# Substitutions in a minibinder against Paenibacillus YtxJ

The binder covers a surface of the bacillithiol system redox-active protein YtxJ from Paenibacillus that comprises the N-terminal loop, two helical segments and neighbouring strand residues. The 88-residue minibinder meets it with its own N-terminal loop and helices 1 and 4. All structures and binding changes are computational predictions, unconfirmed by measurement.

Target sequence: MHALPIIATEEQLIHMIQQSDERPLWLFKYSSNCGSSRIAHIALNQFLTKYPHLSSRFSFAVVRVLEEKALSEKVTKILEIPHKSPQILLVHKQKVVWNSSHQQINSLQLSQLAQHFLQQHPTI

Starting binder sequence: SFSREQRLAYMRDLIRDLLILLLEDPKITDPELREKMREVLKIVDTASIEEVARRAKEVLKLVAEKNPDAAKDAAMFIEMIEDVVNDQ

Folding the sequences together gives this model.
């Protein structure tokens, strides 16, 4: 889990959401030329590398808001969550169980959320 | 189900965001280092991933040398870049 895959097709998006039945998904809606996304982007990567015991329990994927606009709109429809950018979503059993659009989110906050979620779902 | 090209596109985005944030960091003051960061940004989307990765790693090593508080994070991103580029 060294790099976050960019979702490029509707089939890939639907597959990742369906797989959240078994393995919870961190889905990142990202704008590559938008400054507000950069802090969240780095925080997510720091979470991956600084907290591998926690982060290894999740799947991760990225939807680029501008380059894959139709996929970004599909996320909004499937998961029934209003679009924001940046937006970090935690998806479990095909539903958003947590989200943030805060520009200042950091890897410690993500690790605390991940730990809390896993404590409430010990079979994961 | 995810291609190498999808993973490599992510790496270019990561390098871009990291270098932009470093250029915005008031603690990163060395003008030659800052110019090297800008040079990588100019080619991040167009050069081969091997060239982008090599130059990004060189810049991150200089960041670590000149800014000790950033050295641990710089080493972490260097390792991540190596893992992605070396992944077949």
């Amino acid at each position: 889990m060294h790099a976050l895959p960019i979702i490029a097709t509707e089939e890939q998006l639907i597959h990742m959401i369906q797989q959240s039945d078994e393995r919870p998904l961190w889905l990142f809606k990202y704008s590559s030329n938008c400054g507000s996304s950069r802090i969240a982007h780095i925080a997510l990567n720091q979470f991956l590398t600084k907290y591998p015991h926690l982060s290894s329990r999740f799947s991760f994927a990225v939807v680029r808001v501008l380059e894959e606009k139709a996929l970004s709109e599909k996320v909004t429809k499937i998961l029934e969550i209003p679009h924001k950018s940046p937006q970090i979503l935690l998806v479990h059993k095909q539903k958003v169980v947590w989200n943030s659009s805060h520009q200042q989110i950091n890897s410690l906050q993500l690790s605390q959320l991940a730990q809390h979620f896993l404590q409430q779902h010990p079979t994961i | 189900s995810f291609s190498r090209e999808q993973r490599l596109a992510y790496m270019r985005d990561l390098i871009r965001d990291l270098l932009i944030l470093l250029l915005e960091d008031p603690k990163i003051t060395d003008p030659e280092l800052r110019e090297k960061m800008r040079e990588v940004l100019k080619i991040v989307d167009t050069a081969s991933i091997e060239e982008v990765a090599r130059r990004a790693k060189e810049v991150l090593k200089l960041v670590a040398e000149k800014n000790p508080d950033a050295a641990k994070d710089a080493a972490m991103f260097i390792e991540m870049i190596e893992d992605v580029v070396n992944d077949q």

Each trial modifies the running best, initially the starting binder, and substitutions are carried forward only where stated.

## 1. M80Y

Binder M80, in helix 4, rests against target N45. The complex bearing M80Y is likely about as tight as the starting one. The tyrosine reaches target M1, H2, A3 and T49 and hydrogen-bonds to N45 and the H2 backbone, but these added contacts bring no evident benefit.

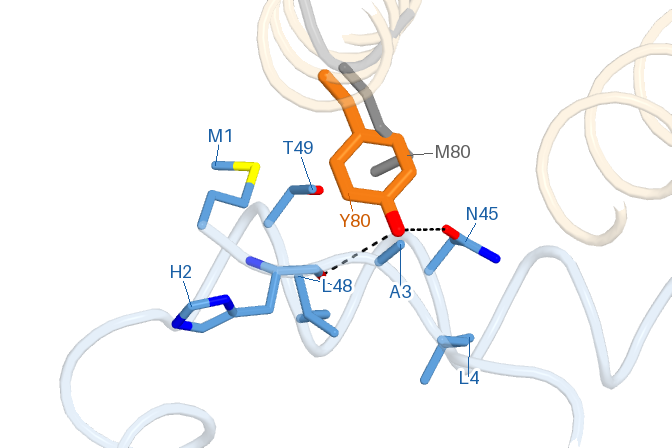
M80Y near target H2, A3, N45 and T49, with the old side chain gray, the new one orange and target residues blue. The close-ups each come from a single predicted structure, whose polar contacts are dashed; the text counts only contacts that most of the models share.

## 2. L18I

Binder L18, in helix 1, contacts target I42. The L18I variant is predicted to bind far better and becomes the running best. Isoleucine touches the same residue, while binder Q6 and R7 gain hydrogen bonds to the backbone of the target's N-terminal loop. The β-branched side chain may seat the helix more favorably, although its own contact does not explain the gain.

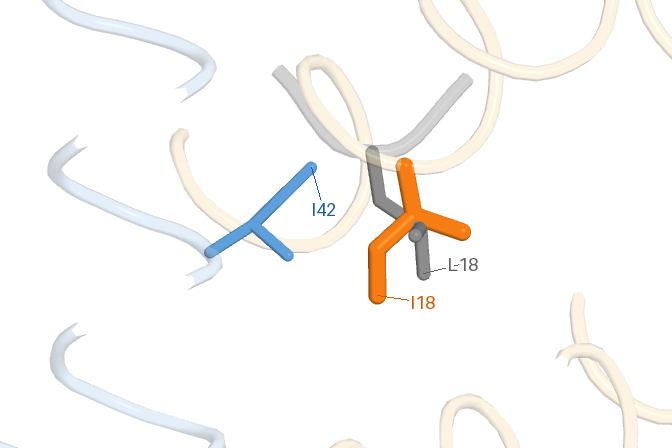
L18I beside target I42.

## 3. Y10F

Binder Y10, in helix 1, lies among target A3, L4, I6 and V62 and hydrogen-bonds to H41 and N45. If Y10F were made, binding would probably be compromised. Phenylalanine keeps much of the packing and adds target F28 and Y30, but forms neither hydrogen bond. Losing the hydroxyl without adequate compensation is the likely cost.

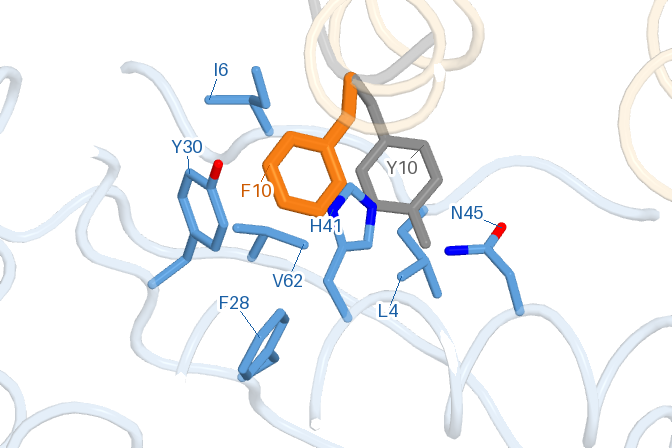
Y10F among target I6, Y30, H41, N45 and V62.

## 4. M11F

Binder M11, in helix 1, touches target A3. The predicted effect of M11F is a greatly weakened interaction. Phenylalanine finds no stable contact, and binder R7 loses its hydrogen bond to the target A3 backbone. A rigid ring may fit beside this loop less easily than flexible methionine.

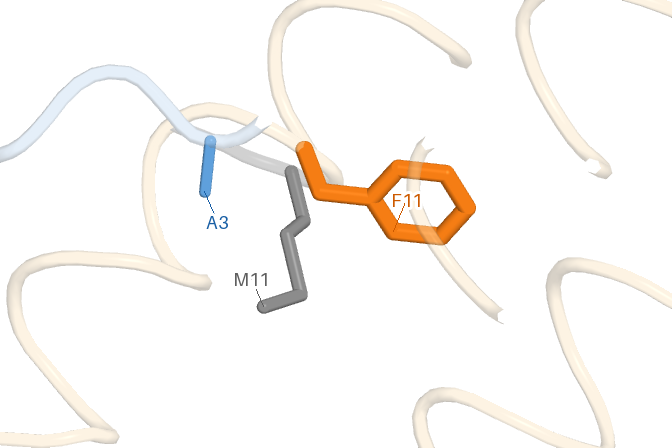
M11F and target A3.

## 5. M76T

Binder M76, in helix 4, lies against target Q46. Next to the running best, the M76T variant is expected to bind far worse. Threonine touches target K50 instead, and binder M80, D83 and V84 each lose a contact. A short, β-branched residue with lower helix propensity plausibly disturbs how helix 4 meets the target.

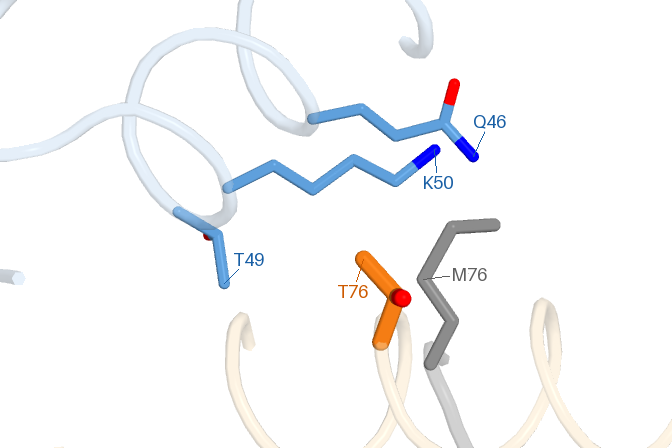
M76T with target Q46, T49 and K50.

## 6. A9N+Y10I

In helix 1, binder A9 only grazes target I6 and R64, while binder Y10 spans the target's N-terminal loop, H41, N45 and V62. The complex bearing A9N+Y10I is likely far looser than with the running best. The binder adopts a different pose, with the asparagine on target M1 and A3 and the isoleucine on A3, N45, L48 and T49. The original packing appears disrupted, but neither substitution can be blamed alone.

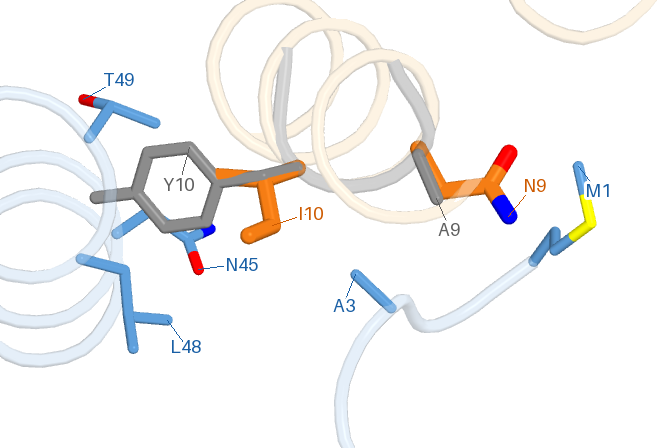
A9N+Y10I with target M1, A3, N45, L48 and T49, the earlier binder superposed on the variant.

## 7. Q6L+R7M

In helix 1, binder Q6 hydrogen-bonds to target Q12 and the I6 backbone, and binder R7 to the target A3 backbone. The Q6L+R7M variant is predicted to bind about as well as the running best. The hydrogen bonds disappear, leaving leucine against target I6 and methionine against A3. Nonpolar contact may offset their loss, or they may contribute little.

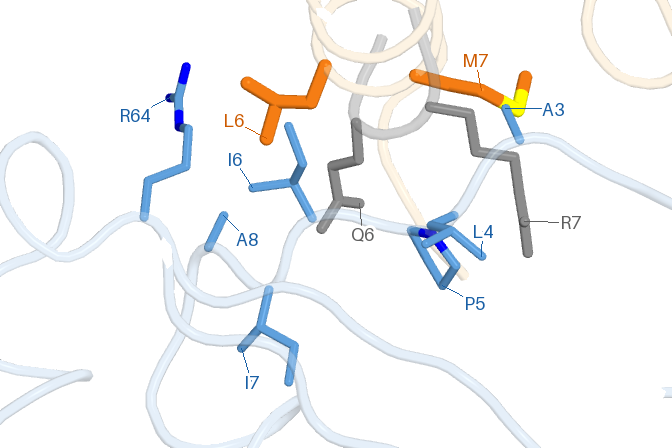
Q6L+R7M along target A3, P5, I6 and A8.

## 8. R7K

Besides its hydrogen bond, binder R7 leans on target A3 and P5. If R7K were made, binding would probably be essentially unchanged. Lysine only brushes the loop, while binder D13 gains a salt bridge to target R64 and binder D87 bonds to the target A3 backbone. The arginine's contacts therefore seem replaceable.

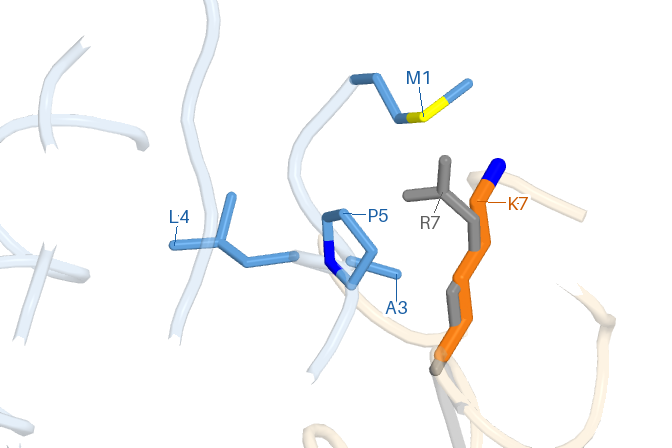
R7K with target M1, A3, L4 and P5.

## 9. L14T

Binder L14, in helix 1, sits against target H41 and N45. L14T is expected to leave the strength of the interaction much as it is. Threonine hydrogen-bonds to target H41, which may make up for the lost nonpolar packing.

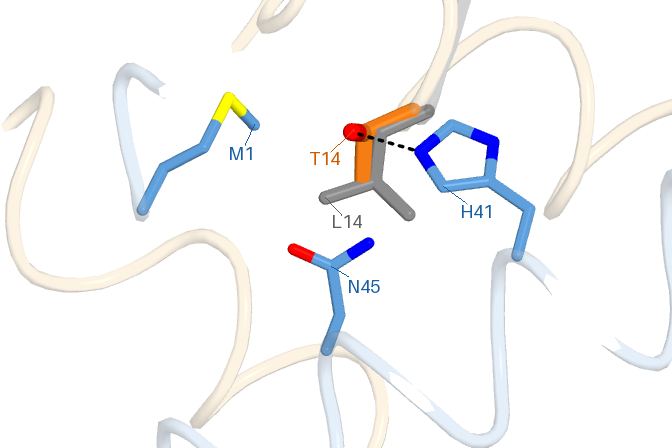
L14T with target M1, H41 and N45.

## 10. F2M

F2, in the binder's N-terminal loop, nestles among target P5, I7, Q12 and M16. Next to the running best, the F2M variant is predicted to bind far worse. Methionine contacts only target P5 and I6, and the backbone pairing of binder Q6 with target I6 is lost. The broad ring probably anchors this end of the binder on a largely hydrophobic patch.

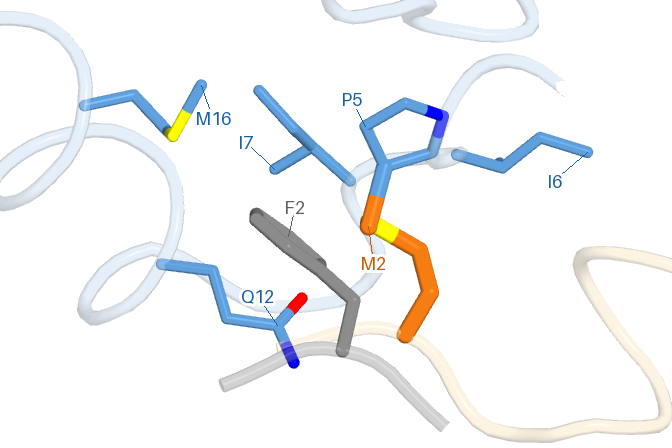
F2M with target P5, I6, I7, Q12 and M16.

## 11. D17A

Binder D17, in helix 1, forms a salt bridge with target R38, hydrogen-bonds to H41 and touches I42. The complex bearing D17A is likely tighter, and the substitution joins L18I in the running best. Alanine still contacts target R38 and I42, and binder L14 now reaches I42 too. The aspartate's polar bonds may not repay the cost of desolvating its charge, and alanine also suits a helix better.

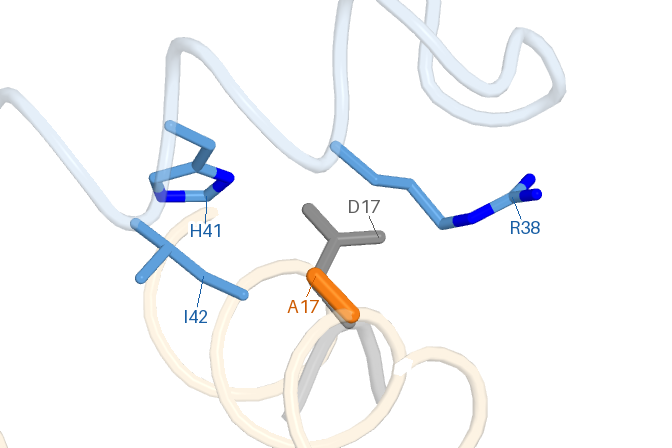
D17A with target R38, H41 and I42.

## 12. Q6Y+M80H

Binder Q6 hydrogen-bonds to target I6 and Q12, and binder M80 now touches target I42, N45 and Q46. The Q6Y+M80H variant is predicted to bind far worse. It cannot be placed reliably on the target, so contacts neither explain the loss nor assign it to either substitution.

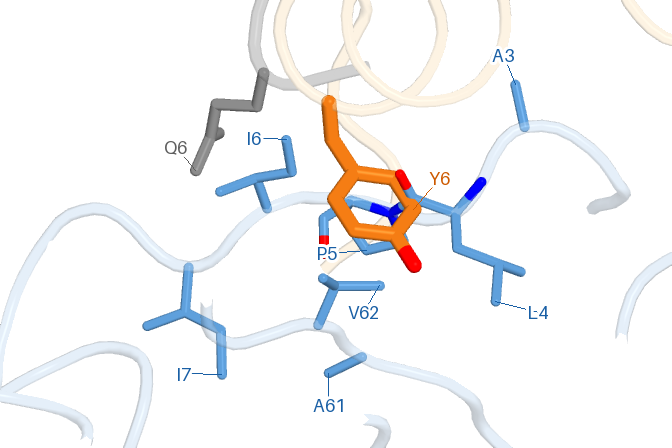
Q6Y with target P5, I6, I7 and V62, the variant superposed on the earlier pose.

## 13. Y10L+M80Y

Binder Y10 still hydrogen-bonds to target H41 and N45, and binder M80 rests on target I42, N45 and Q46. If Y10L+M80Y were made, binding would probably improve, and both enter the running best. Leucine contacts target I6, Y30, H41, V62 and R64. The new tyrosine covers target A3, N45 and T49 and hydrogen-bonds to the L4 backbone, taking up partners that binder position 10 gives up. The two may thus be complementary. Neither earns sole credit, since Y10L is untested alone and M80Y appears neutral in the starting binder.

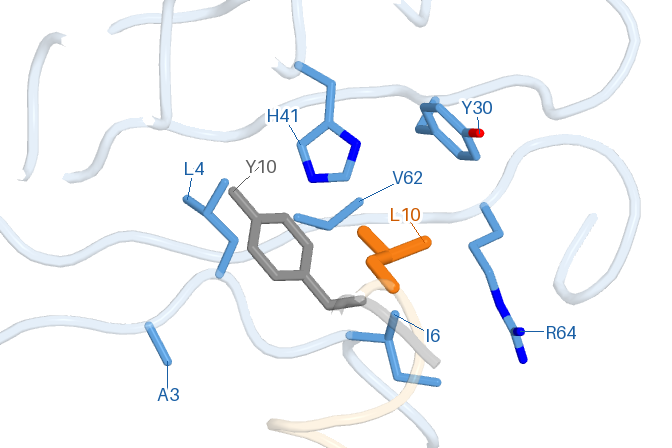
Y10L among target I6, Y30, H41, V62 and R64.

## 14. M76Q+F77L

In helix 4, binder M76 now contacts target T49 and K50, and binder F77 contacts target N45 and Q46. M76Q+F77L is predicted to weaken the interaction greatly. Glutamine only skims its neighbours, leucine has no lasting contact, and binder Y80 loses its bond to target L4. Reduced packing along helix 4 is the likely cause, though the two effects cannot be separated.

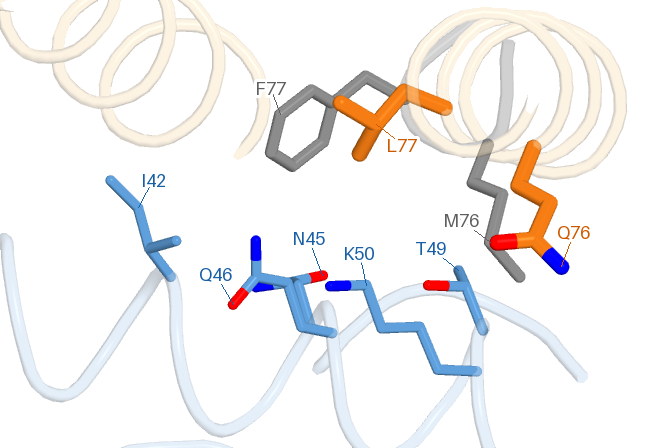
M76Q+F77L with target N45, Q46, T49 and K50.

## 15. F2L

Binder F2 still occupies the patch formed by target P5, I7, Q12 and M16. Next to the running best, the F2L variant is expected to bind far worse. No dependable binding geometry emerges. Together with F2M, this suggests that hydrophobicity alone cannot replace the ring's size and shape.

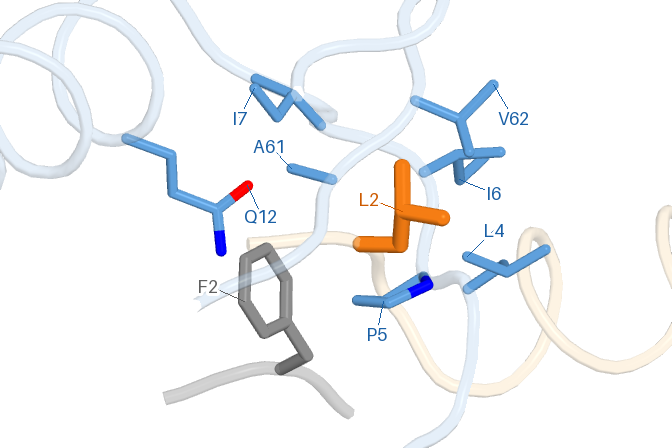
F2L with target P5, I7 and Q12, the variant superposed on the earlier pose.

## 16. L14N

Binder L14 lies against target H41 and N45. The complex bearing L14N is likely far looser than with the running best. Its arrangement is too uncertain to interpret. Asparagine lacks the methyl groups found in leucine and threonine, so the site may need some nonpolar surface.

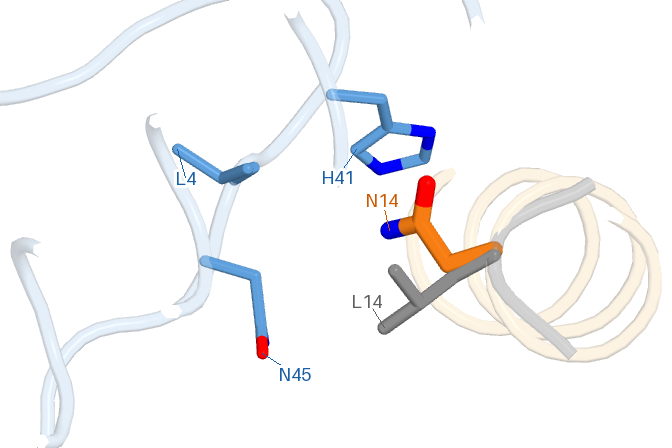
L14N with target L4, H41 and N45, the variant superposed on the earlier pose.

## Final design and target preferences

The best design carries Y10L+D17A+L18I+M80Y. Its interface is modelled with confidence, and it is predicted to bind far better than the starting binder.

Final binder sequence: SFSREQRLALMRDLIRAILILLLEDPKITDPELREKMREVLKIVDTASIEEVARRAKEVLKLVAEKNPDAAKDAAMFIEYIEDVVNDQ

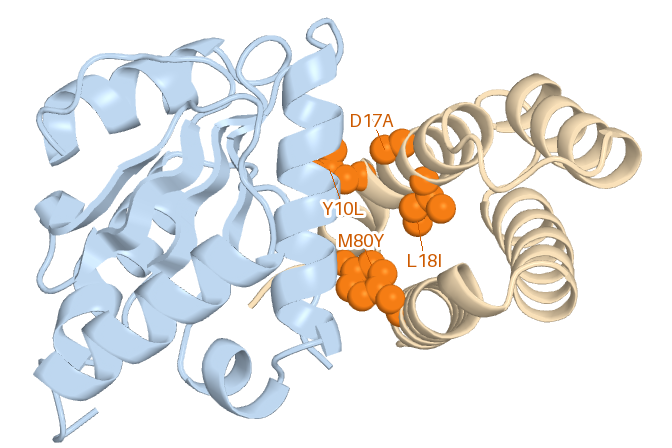
The final complex, with the target pale blue, the binder pale orange and the Y10L, D17A, L18I and M80Y side chains as orange spheres.

The predictions favor phenylalanine at binder position 2, against target P5, I7, Q12 and M16. In helix 1, they favor small, uncharged alanine at 17 and isoleucine at 18, both facing target I42, and leucine or threonine at 14 beside target H41. Leucine at binder position 10 is favored together with tyrosine at 80. In helix 4, the bulky nonpolar binder residues M76 and F77 are best retained against target N45, Q46, T49 and K50. Binder positions 6 and 7 tolerate some change despite their hydrogen bonds.

The predictions disfavor methionine or leucine at binder position 2, phenylalanine at 10 or 11, asparagine at 14 and threonine at 76, as well as the pairs A9N+Y10I, Q6Y+M80H and M76Q+F77L. Overall, they favor well-fitted, mostly nonpolar side chains over simply adding polar contacts.